The target is an SDR family oxidoreductase from an Actinomycetes bacterium, possibly one domain of it: MTTVIRQRPCNSLDDISRQLREAFLALRQAIATESPVVIVVSAPDLLGQDSLEGAALATGLVGLMRAATFEGSSKGWHVNVLAVNPEEEPAAEMIEIASQHGSLKGQILNLSSGQFGKIVP

The starting binder is a nanobody, numbered sequentially along its chain: QVQLVESGGGLVQAGDSLRLSCAASGRTSLLAEMGWFRQAPGKERERVASINLFYKTTDYADSVKGRFTISRDNAKRTLYLQMNTLKPEDTAVYYCAALSVTNTDYWGQGTQVTVSS

In silico complex, binder last:
Amino acid sequence: MTTVIRQRPCNSLDDISRQLREAFLALRQAIATESPVVIVVSAPDLLGQDSLEGAALATGLVGLMRAATFEGSSKGWHVNVLAVNPEEEPAAEMIEIASQHGSLKGQILNLSSGQFGKIVP
Amino acid sequence: QVQLVESGGGLVQAGDSLRLSCAASGRTSLLAEMGWFRQAPGKERERVASINLFYKTTDYADSVKGRFTISRDNAKRTLYLQMNTLKPEDTAVYYCAALSVTNTDYWGQGTQVTVSS
């Protein structure tokens, strides 16, 4: 069973701090137990198209993904970020690709529509 | 890597139908979106239709809405464009395109569609 660390709605600096702390602790535990994890963020927030709070949180979660993948690399462990539209639930196929595809390590996987040619940080 | 090969283009008369095919090969499991683009002589390449491979949502340019239908056969890894009620202004080279989950884009070499009056 893959653990999903999902960005939630964010209205304040306290919300950013709380969600990043929760993700940090979950990632540290998953590395220790070598448990499969995927992080889910809002695609508009990652592109800076909604709010300062959402953008800061989504980008912070990407930073945690990169650091956690580095920390877990000696164990062959990694994590990826799945960028989706905020109102859409990630399908099981998307979770499977993001958590278990062996060639995807520390990547942002953009599954939102209509993004031909756009650069995603 | 992914390779895309278009087929089904040709010369037809206004009002006719054509079906374009795009065979995809390689690491197609990482594709997030596929679509059809076209470019008429002296014009910029424009998006005609696209389909998200996970949500199955489609999008069409206004100029083709109601006349063209995009679809995909997952088993054959083939993308289709059904073009009905063709008009001379639909004359263009049609390109199949794909976008991976890591934002790498792939393009076919194109197939010519010519619609005479």

The target site includes a helix bearing E93, M94 and I97, a strand from Q107 to N110, and a short helix bearing Q115 and F116. Loops supply E88, E89, H101, S103, L104, L111 to S113, I119 and P121. All structures and changes in binding here are computed, not measured. Every replacement is in the binder, and each mutant is built on and compared with the current lead. At first that is the starting nanobody, which has no reliable placement on the target.

What does S29L/A32N/E33L/T58I do to binding?

Prediction: The effect is negative. Two leucines and an asparagine enter CDR1, and an isoleucine enters CDR2. Neither parent nor mutant docks convincingly, so contacts cannot explain the difference.

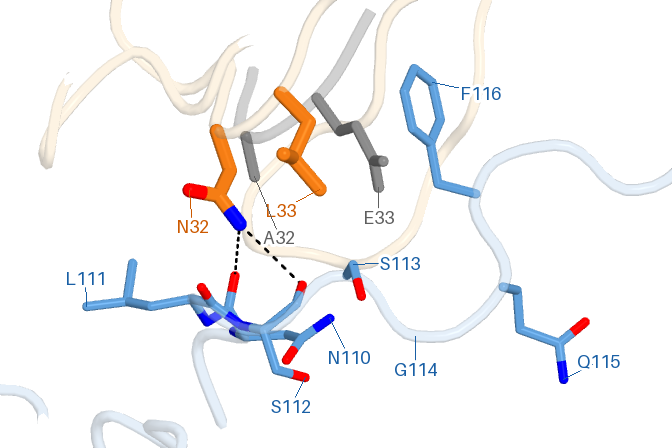
Binder replacements E33L and A32N near target N110 to F116, with old side chains gray, new ones orange and target residues blue. These views use one predicted model apiece and draw its polar contacts as dashes; a bond that most other predictions lack is treated as absent in the text.

How does S29T/L30T/Y55R/L99Q fare?

Prediction: It is expected to bind more weakly. Three hydrophobic or aromatic side chains, one per CDR, become polar or charged. That may remove useful packing surface, but there is no dependable pose to check.

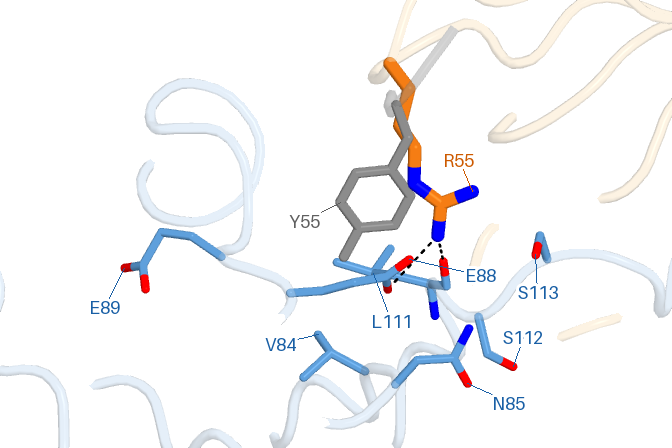
Binder Y55R near target E88, E89 and L111 to S113.

What follows from L30S/G35D?

Prediction: The effect is negative. CDR1 loses a leucine and gains an acid where it had no side chain. The placement remains uncertain and offers no explanation, and the starting nanobody stays the current lead.

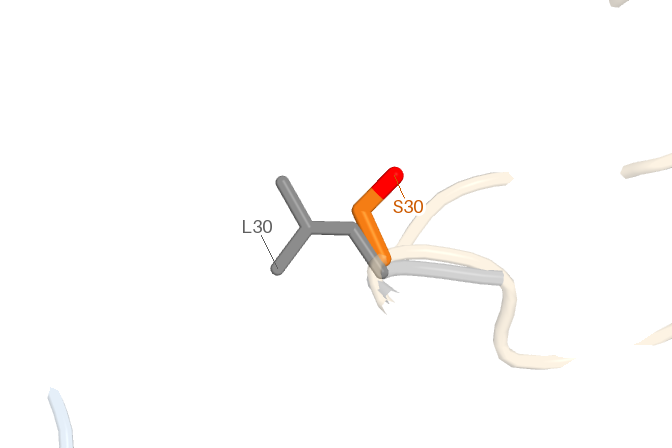
Binder L30S, with the old binder laid onto the new pose and no target residue close enough to draw.

What happens with N52H/T57S/L99K?

Prediction: This mutant is expected to bind more tightly, and a defined pose appears. In CDR2, H52 hydrogen-bonds to the backbone of target L111 and rests against target S113, which S57 only grazes. In CDR3, K99 lies against target Q115 and F116. A histidine ring offers both a flat surface and a hydrogen bond, which plausibly suits this loop, though no replacement is tested alone. All three carry forward into the current lead.

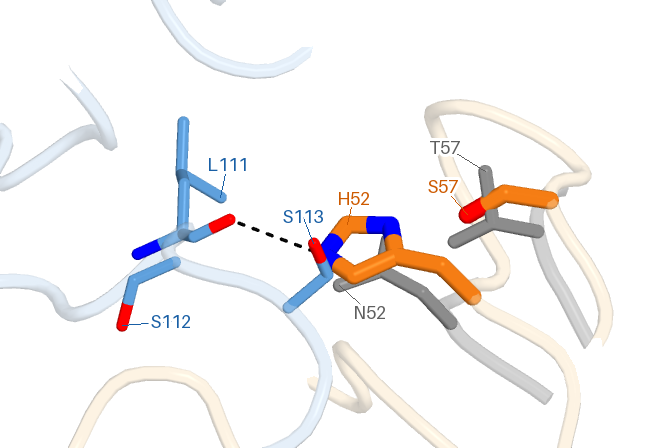
Binder N52H and T57S beside target L111, S112 and S113.

How does E33S/H52N/S57T compare?

Prediction: The effect is negative, and the pose becomes unreliable. In the current lead, E33 hydrogen-bonds to the backbone of target G114 and Q115 and touches F116, while H52 holds the target L111 backbone. The mutant changes both residues, so either could account for the loss.

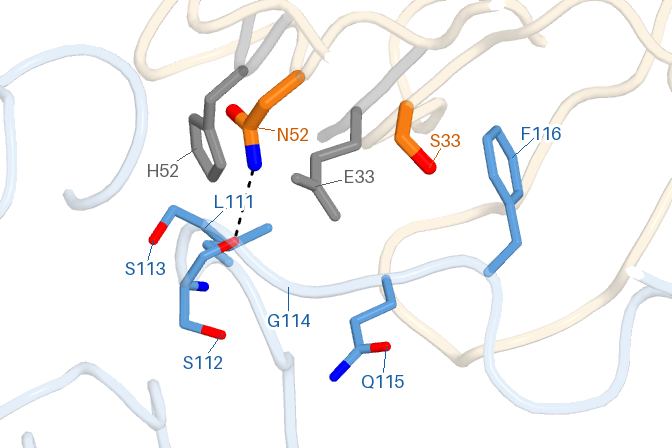
Binder E33S and H52N beside target L111 to F116.

What is the effect of E33S/K99L/V101M/D105I?

Prediction: It is positive. S33 gives up the glutamate's hydrogen bonds but still touches target F116, and L99 meets target Q115 and F116 as the lysine did. Binder M101 keeps the main-chain hydrogen bond to target N110 and the contact with L109, trading target M94 for I97 and L111. I105 reaches target V120, where the aspartate had no stable partner.

Elsewhere, binder L30, S50 and Y55 pick up target H101, F116 and M94 respectively, while binder N103 loses hydrogen bonds to target N110 and P121. Better hydrophobic packing seems to outweigh the lost polar contacts. Since E33S is tolerated here, the previous setback may owe more to losing H52. This mutant becomes the current lead.

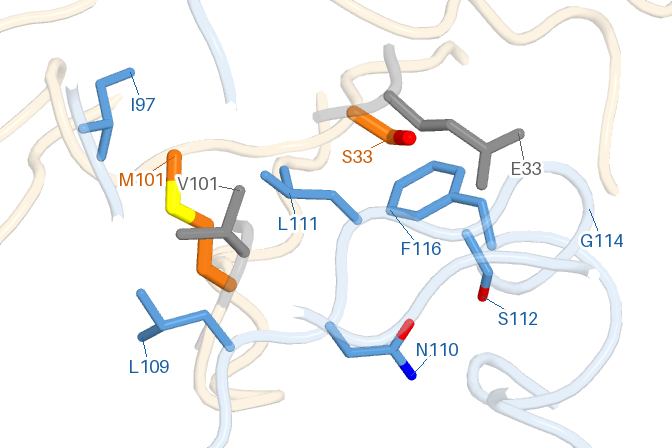
Binder V101M and E33S among target I97, L109, N110, L111 and F116.

What does G35Y/L99F/T102L/N103D bring?

Prediction: Binding is expected to be much weaker, with no trustworthy pose. Binder G35 and L99 both sit by target F116, so two new rings may crowd it. Binder T102 and N103 had only skimmed the target, around I108 to N110 and I119, but their replacements could contribute too.

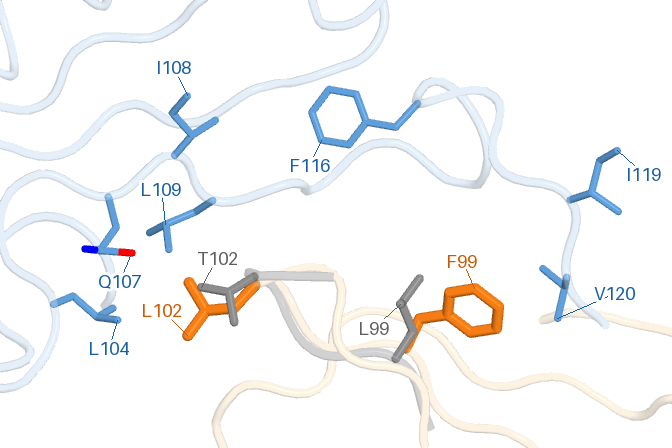
Binder L99F and T102L near target I108, L109, F116 and I119.

How does binding respond to S29Y/F54Y?

Prediction: The effect is strongly positive. Binder S29 only brushed target I97 and H101, whereas Y29 lies against both and extends to target S103 and L104. A broad ring with a polar tip appears well matched to this mixed surface. Y54 keeps the phenylalanine's partners, target E93, M94, I97 and L111.

In the framework, F37 gains target I119 and P121, and R45 gains P121. Binder L30 loses target H101 and L104, and binder M101 loses target I97. The contacts point to Y29 as the larger contributor, but the two replacements are not separated. Both pass into the current lead.

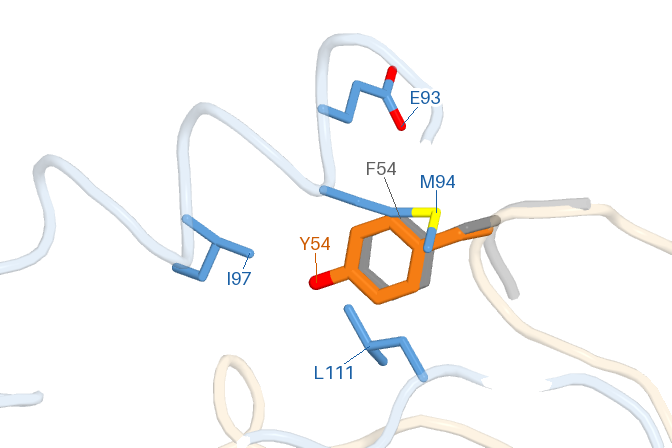
Binder F54Y beside target E93, M94, I97 and L111.

What comes of G35S/Y54I/M101S?

Prediction: The mutant is expected to bind far more weakly, and its position is uncertain. Binder Y54 and M101 both covered target L111, along with the nearby helix and strand respectively. Isoleucine lacks the flat ring and serine lacks methionine's reach, so this hydrophobic patch probably loses cover. G35S also adds bulk near target F116.

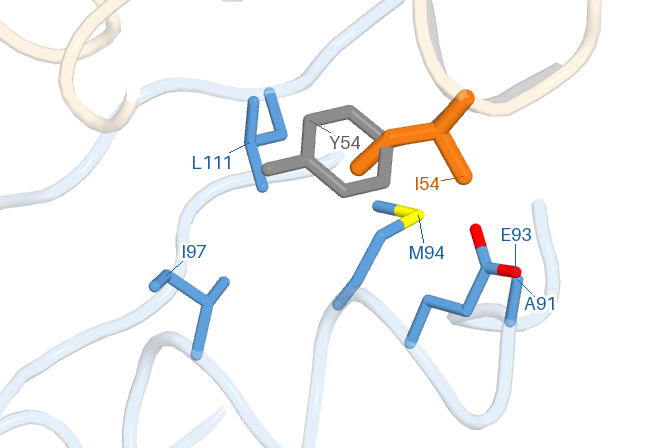
Binder Y54I, laid onto the earlier design's pose, near target E93, M94, I97 and L111.

Where does A32V/Y55W lead?

Prediction: The effect is strongly negative, although both new residues find partners. V32 settles against target L111, which alanine scarcely reached. W55 keeps target E88 and M94, adds contact with E89 and S113, and hydrogen-bonds to E88 and the L111 backbone. However, the tyrosine's bond to the target E89 backbone disappears. Binder Y29 also loses target S103 and L104, and binder F37 loses target I119, though binder L30 regains target L104. The extra bulk may shift the whole nanobody, so local gains can mislead.

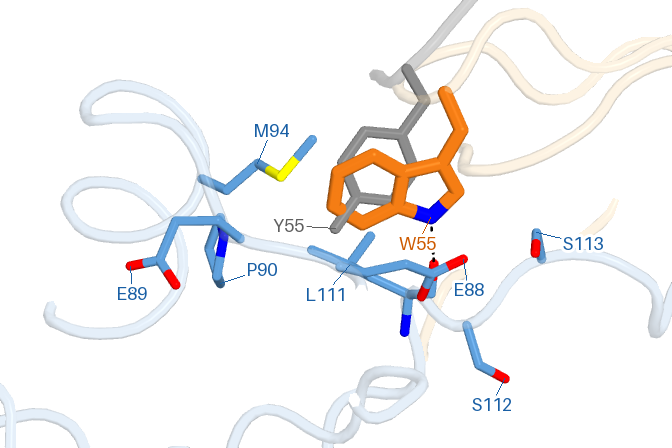
Binder Y55W among target E88, E89, M94, L111 and S113.

What about Y29H/S33K/Y55R?

Prediction: Much weaker binding is expected, and no clear pose survives. Histidine offers a smaller ring than Y29, and lysine puts a long, charged chain where S33 met target F116. Arginine might seem a match for target E88 and E89, but any such attraction fails to rescue this combination.

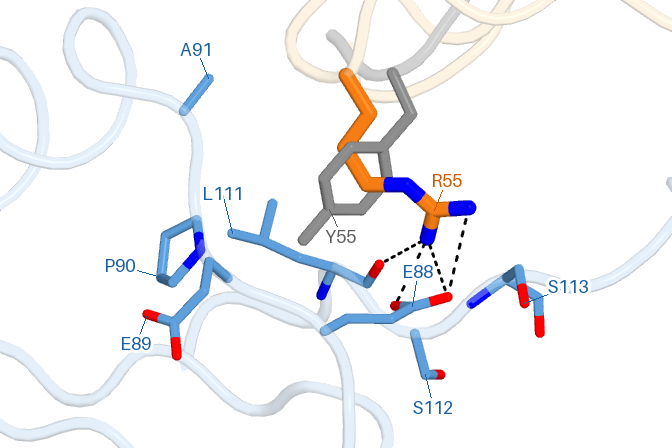
Binder Y55R near target E88, E89 and L111 to S113.

How does R27Y/Y29I perform?

Prediction: The effect is strongly negative. Binder Y27 touches target H101 and hydrogen-bonds to target S103, which the arginine hardly met. Yet I29 retains only target H101 of the tyrosine's partners. Binder L30 and M101 recover target L104 and I97, but the framework contacts with target I119 and P121 made by F37 and R45 go. A tyrosine two positions away apparently cannot stand in for Y29.

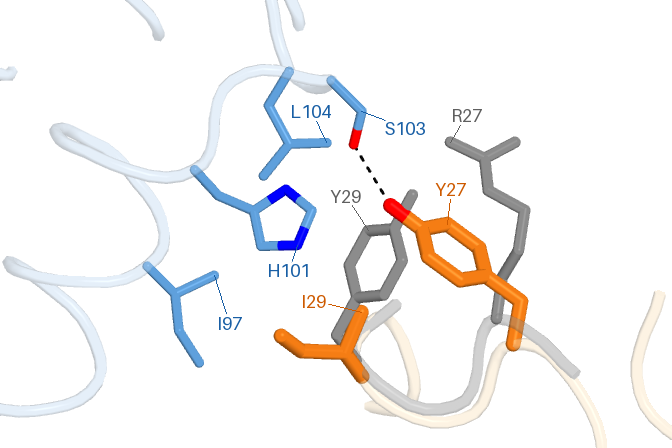
Binder Y29I and R27Y near target I97, H101, S103 and L104.

What results from A32K/G35T/S50A/Y55S?

Prediction: This mutant should bind far more weakly by the calculation, and it cannot be placed with confidence. Serine lacks the ring with which Y55 covered target E88 and M94. Lysine brings charge near target L111, and positions 35 and 50 both border target F116. Any of these could matter.

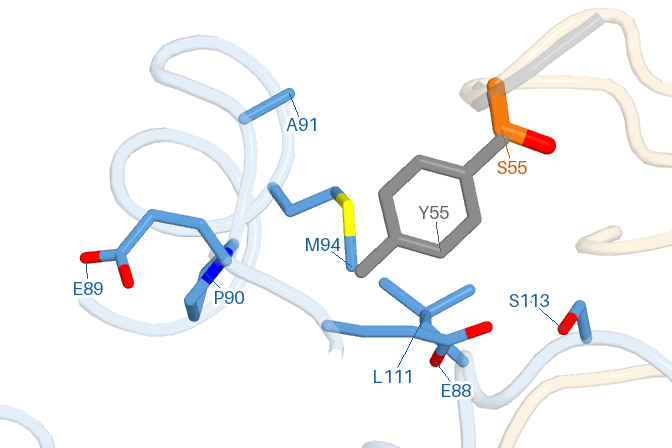
Binder Y55S, laid onto the earlier design's pose, near target E88, E89 and M94.

How is binding affected by L30R/G35Y/S50R/Y55E?

Prediction: The effect is strongly negative, leaving no settled pose. Glutamate at 55 would face the acidic target E88 and E89, while tyrosine and arginine may overfill the space by target F116. Binder L30 had only a marginal contact with target L104, so its role is unclear.

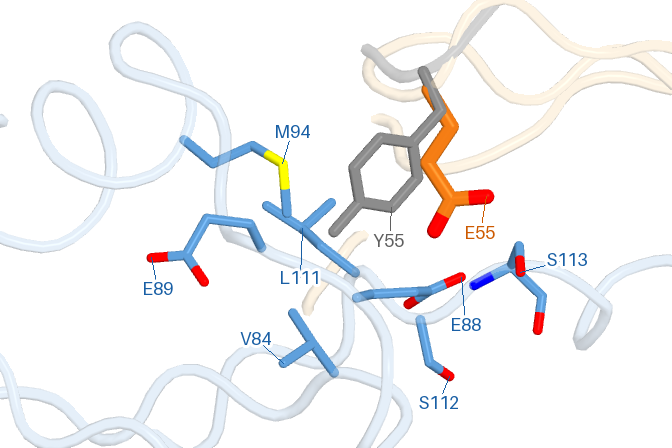
Binder Y55E, laid onto the earlier design's pose, near target E88, E89 and M94.

What does A32I/H52Q/Y55S/L99Q do?

Prediction: Far weaker binding is expected, again without a credible placement. The mutant removes the H52 and Y55 rings, both from residues that hydrogen-bond to target backbone. It also makes position 99 polar beside target F116 and enlarges position 32 near target L111. The cost is plausibly shared.

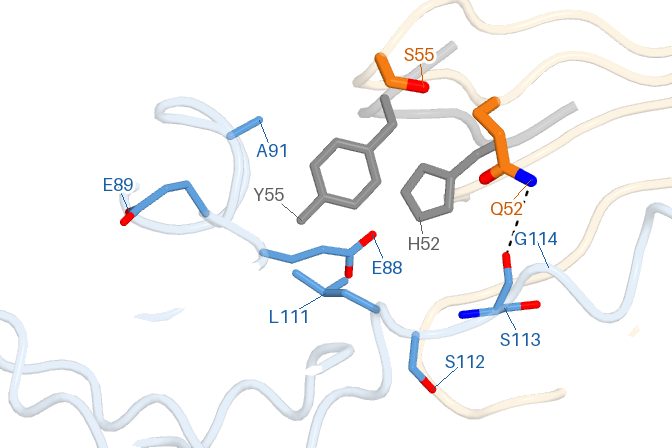
Binder Y55S and H52Q near target E88, E89 and L111 to G114.

What changes with Y29R/I105L?

Prediction: The effect is strongly negative. R29 merely grazes target I97 and loses the tyrosine's hold on target H101, S103 and L104, although binder L30 takes over target H101 and L104. L105 touches target F116, where the isoleucine met I119. The lost ring is the likelier cause, as a flexible, charged chain covers this surface poorly.

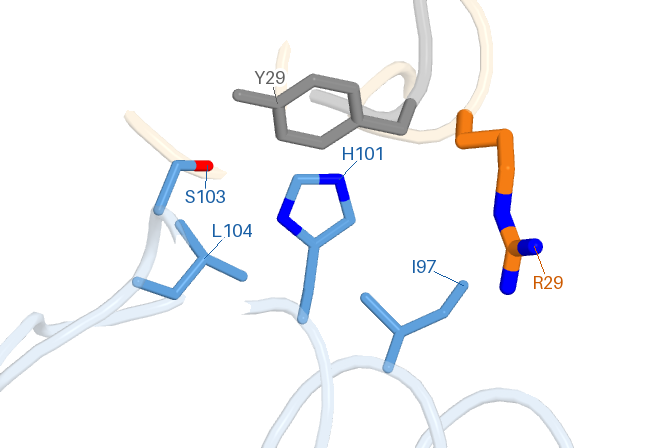
Binder Y29R near target I97, H101, S103 and L104.

How does S33D/H52R/Y55R turn out?

Prediction: It is expected to bind much more weakly, and the docking becomes uncertain. Three charges replace side chains that met target F116, the L111 to S113 loop, and E88 and M94. Burying charge is costly without a well-placed partner, which may explain the result.

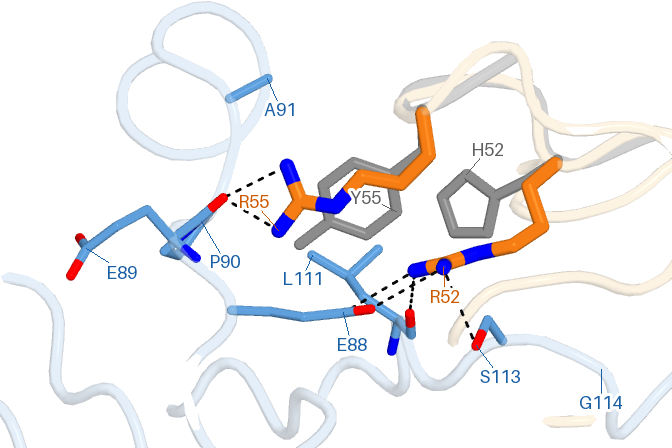
Binder Y55R and H52R near target E88, E89, L111 and S113.

What is the outcome of Y29F/Y55F/L99V/I105R?

Prediction: The effect is strongly negative. F29 keeps target H101 and L104 but loses I97 and S103. F55 keeps target E88 and M94 and adds S112 and S113, but lacks the hydrogen bond to the E89 backbone. V99 and R105 retain their predecessors' partners. Binder R27 and H52 gain hydrogen bonds and binder M101 regains target I97, while binder F37 and R47 lose target P121 and F116 respectively. The tyrosine hydroxyls may matter, although four simultaneous replacements leave that unproven.

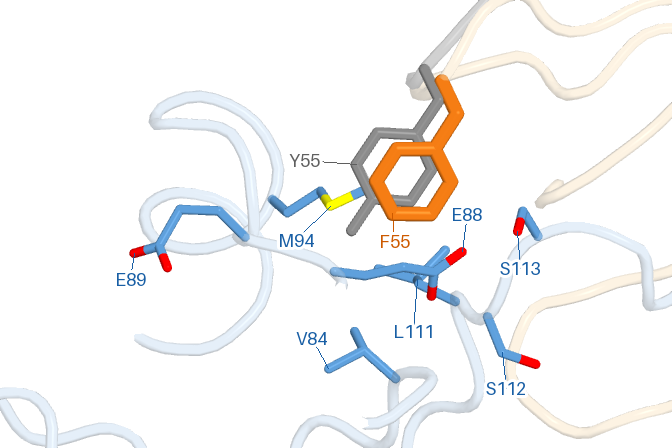
Binder Y55F among target E88, E89, M94 and L111 to S113.

The best design overall carries S29Y/E33S/N52H/F54Y/T57S/V101M/D105I, with position 99 back at leucine. It has a confidently modelled interface and is predicted to bind far more tightly than the start: QVQLVESGGGLVQAGDSLRLSCAASGRTYLLASMGWFRQAPGKERERVASIHLYYKSTDYADSVKGRFTISRDNAKRTLYLQMNTLKPEDTAVYYCAALSMTNTIYWGQGTQVTVSS

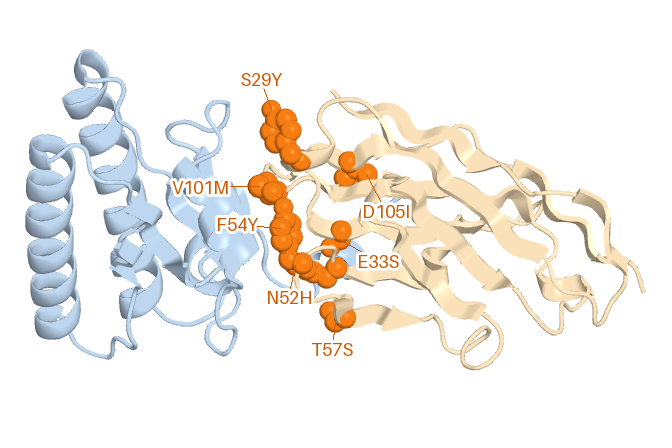
The final complex, with the target pale blue, the binder pale orange and side chains that differ from the start as orange spheres.

The predictions favor a binder that covers the target's hydrophobic patches while hydrogen-bonding to its exposed backbone. They favor tyrosine at binder position 29, across target I97, H101, S103 and L104, and an aromatic ring at 54 with methionine at 101 around target L111. Backbone hydrogen bonds run from binder H52 to target L111, from Y55 to target E89, and from the main chain of M101 to target N110.

Target F116 is ringed by binder S33, F37, R47, S50, A97 and L99, and the favored design keeps positions 33, 35 and 50 small. Target I119 and P121 are met by hydrophobic binder residues, F37 and W107 on both and I105 on I119, with R45 also against P121.

The predictions argue against added bulk around target F116, new charges at binder positions 29, 52 and 55, and exchanging Y29 or Y55 even for other aromatics. Because every mutant combines replacements, these preferences are inferences about the combinations tried.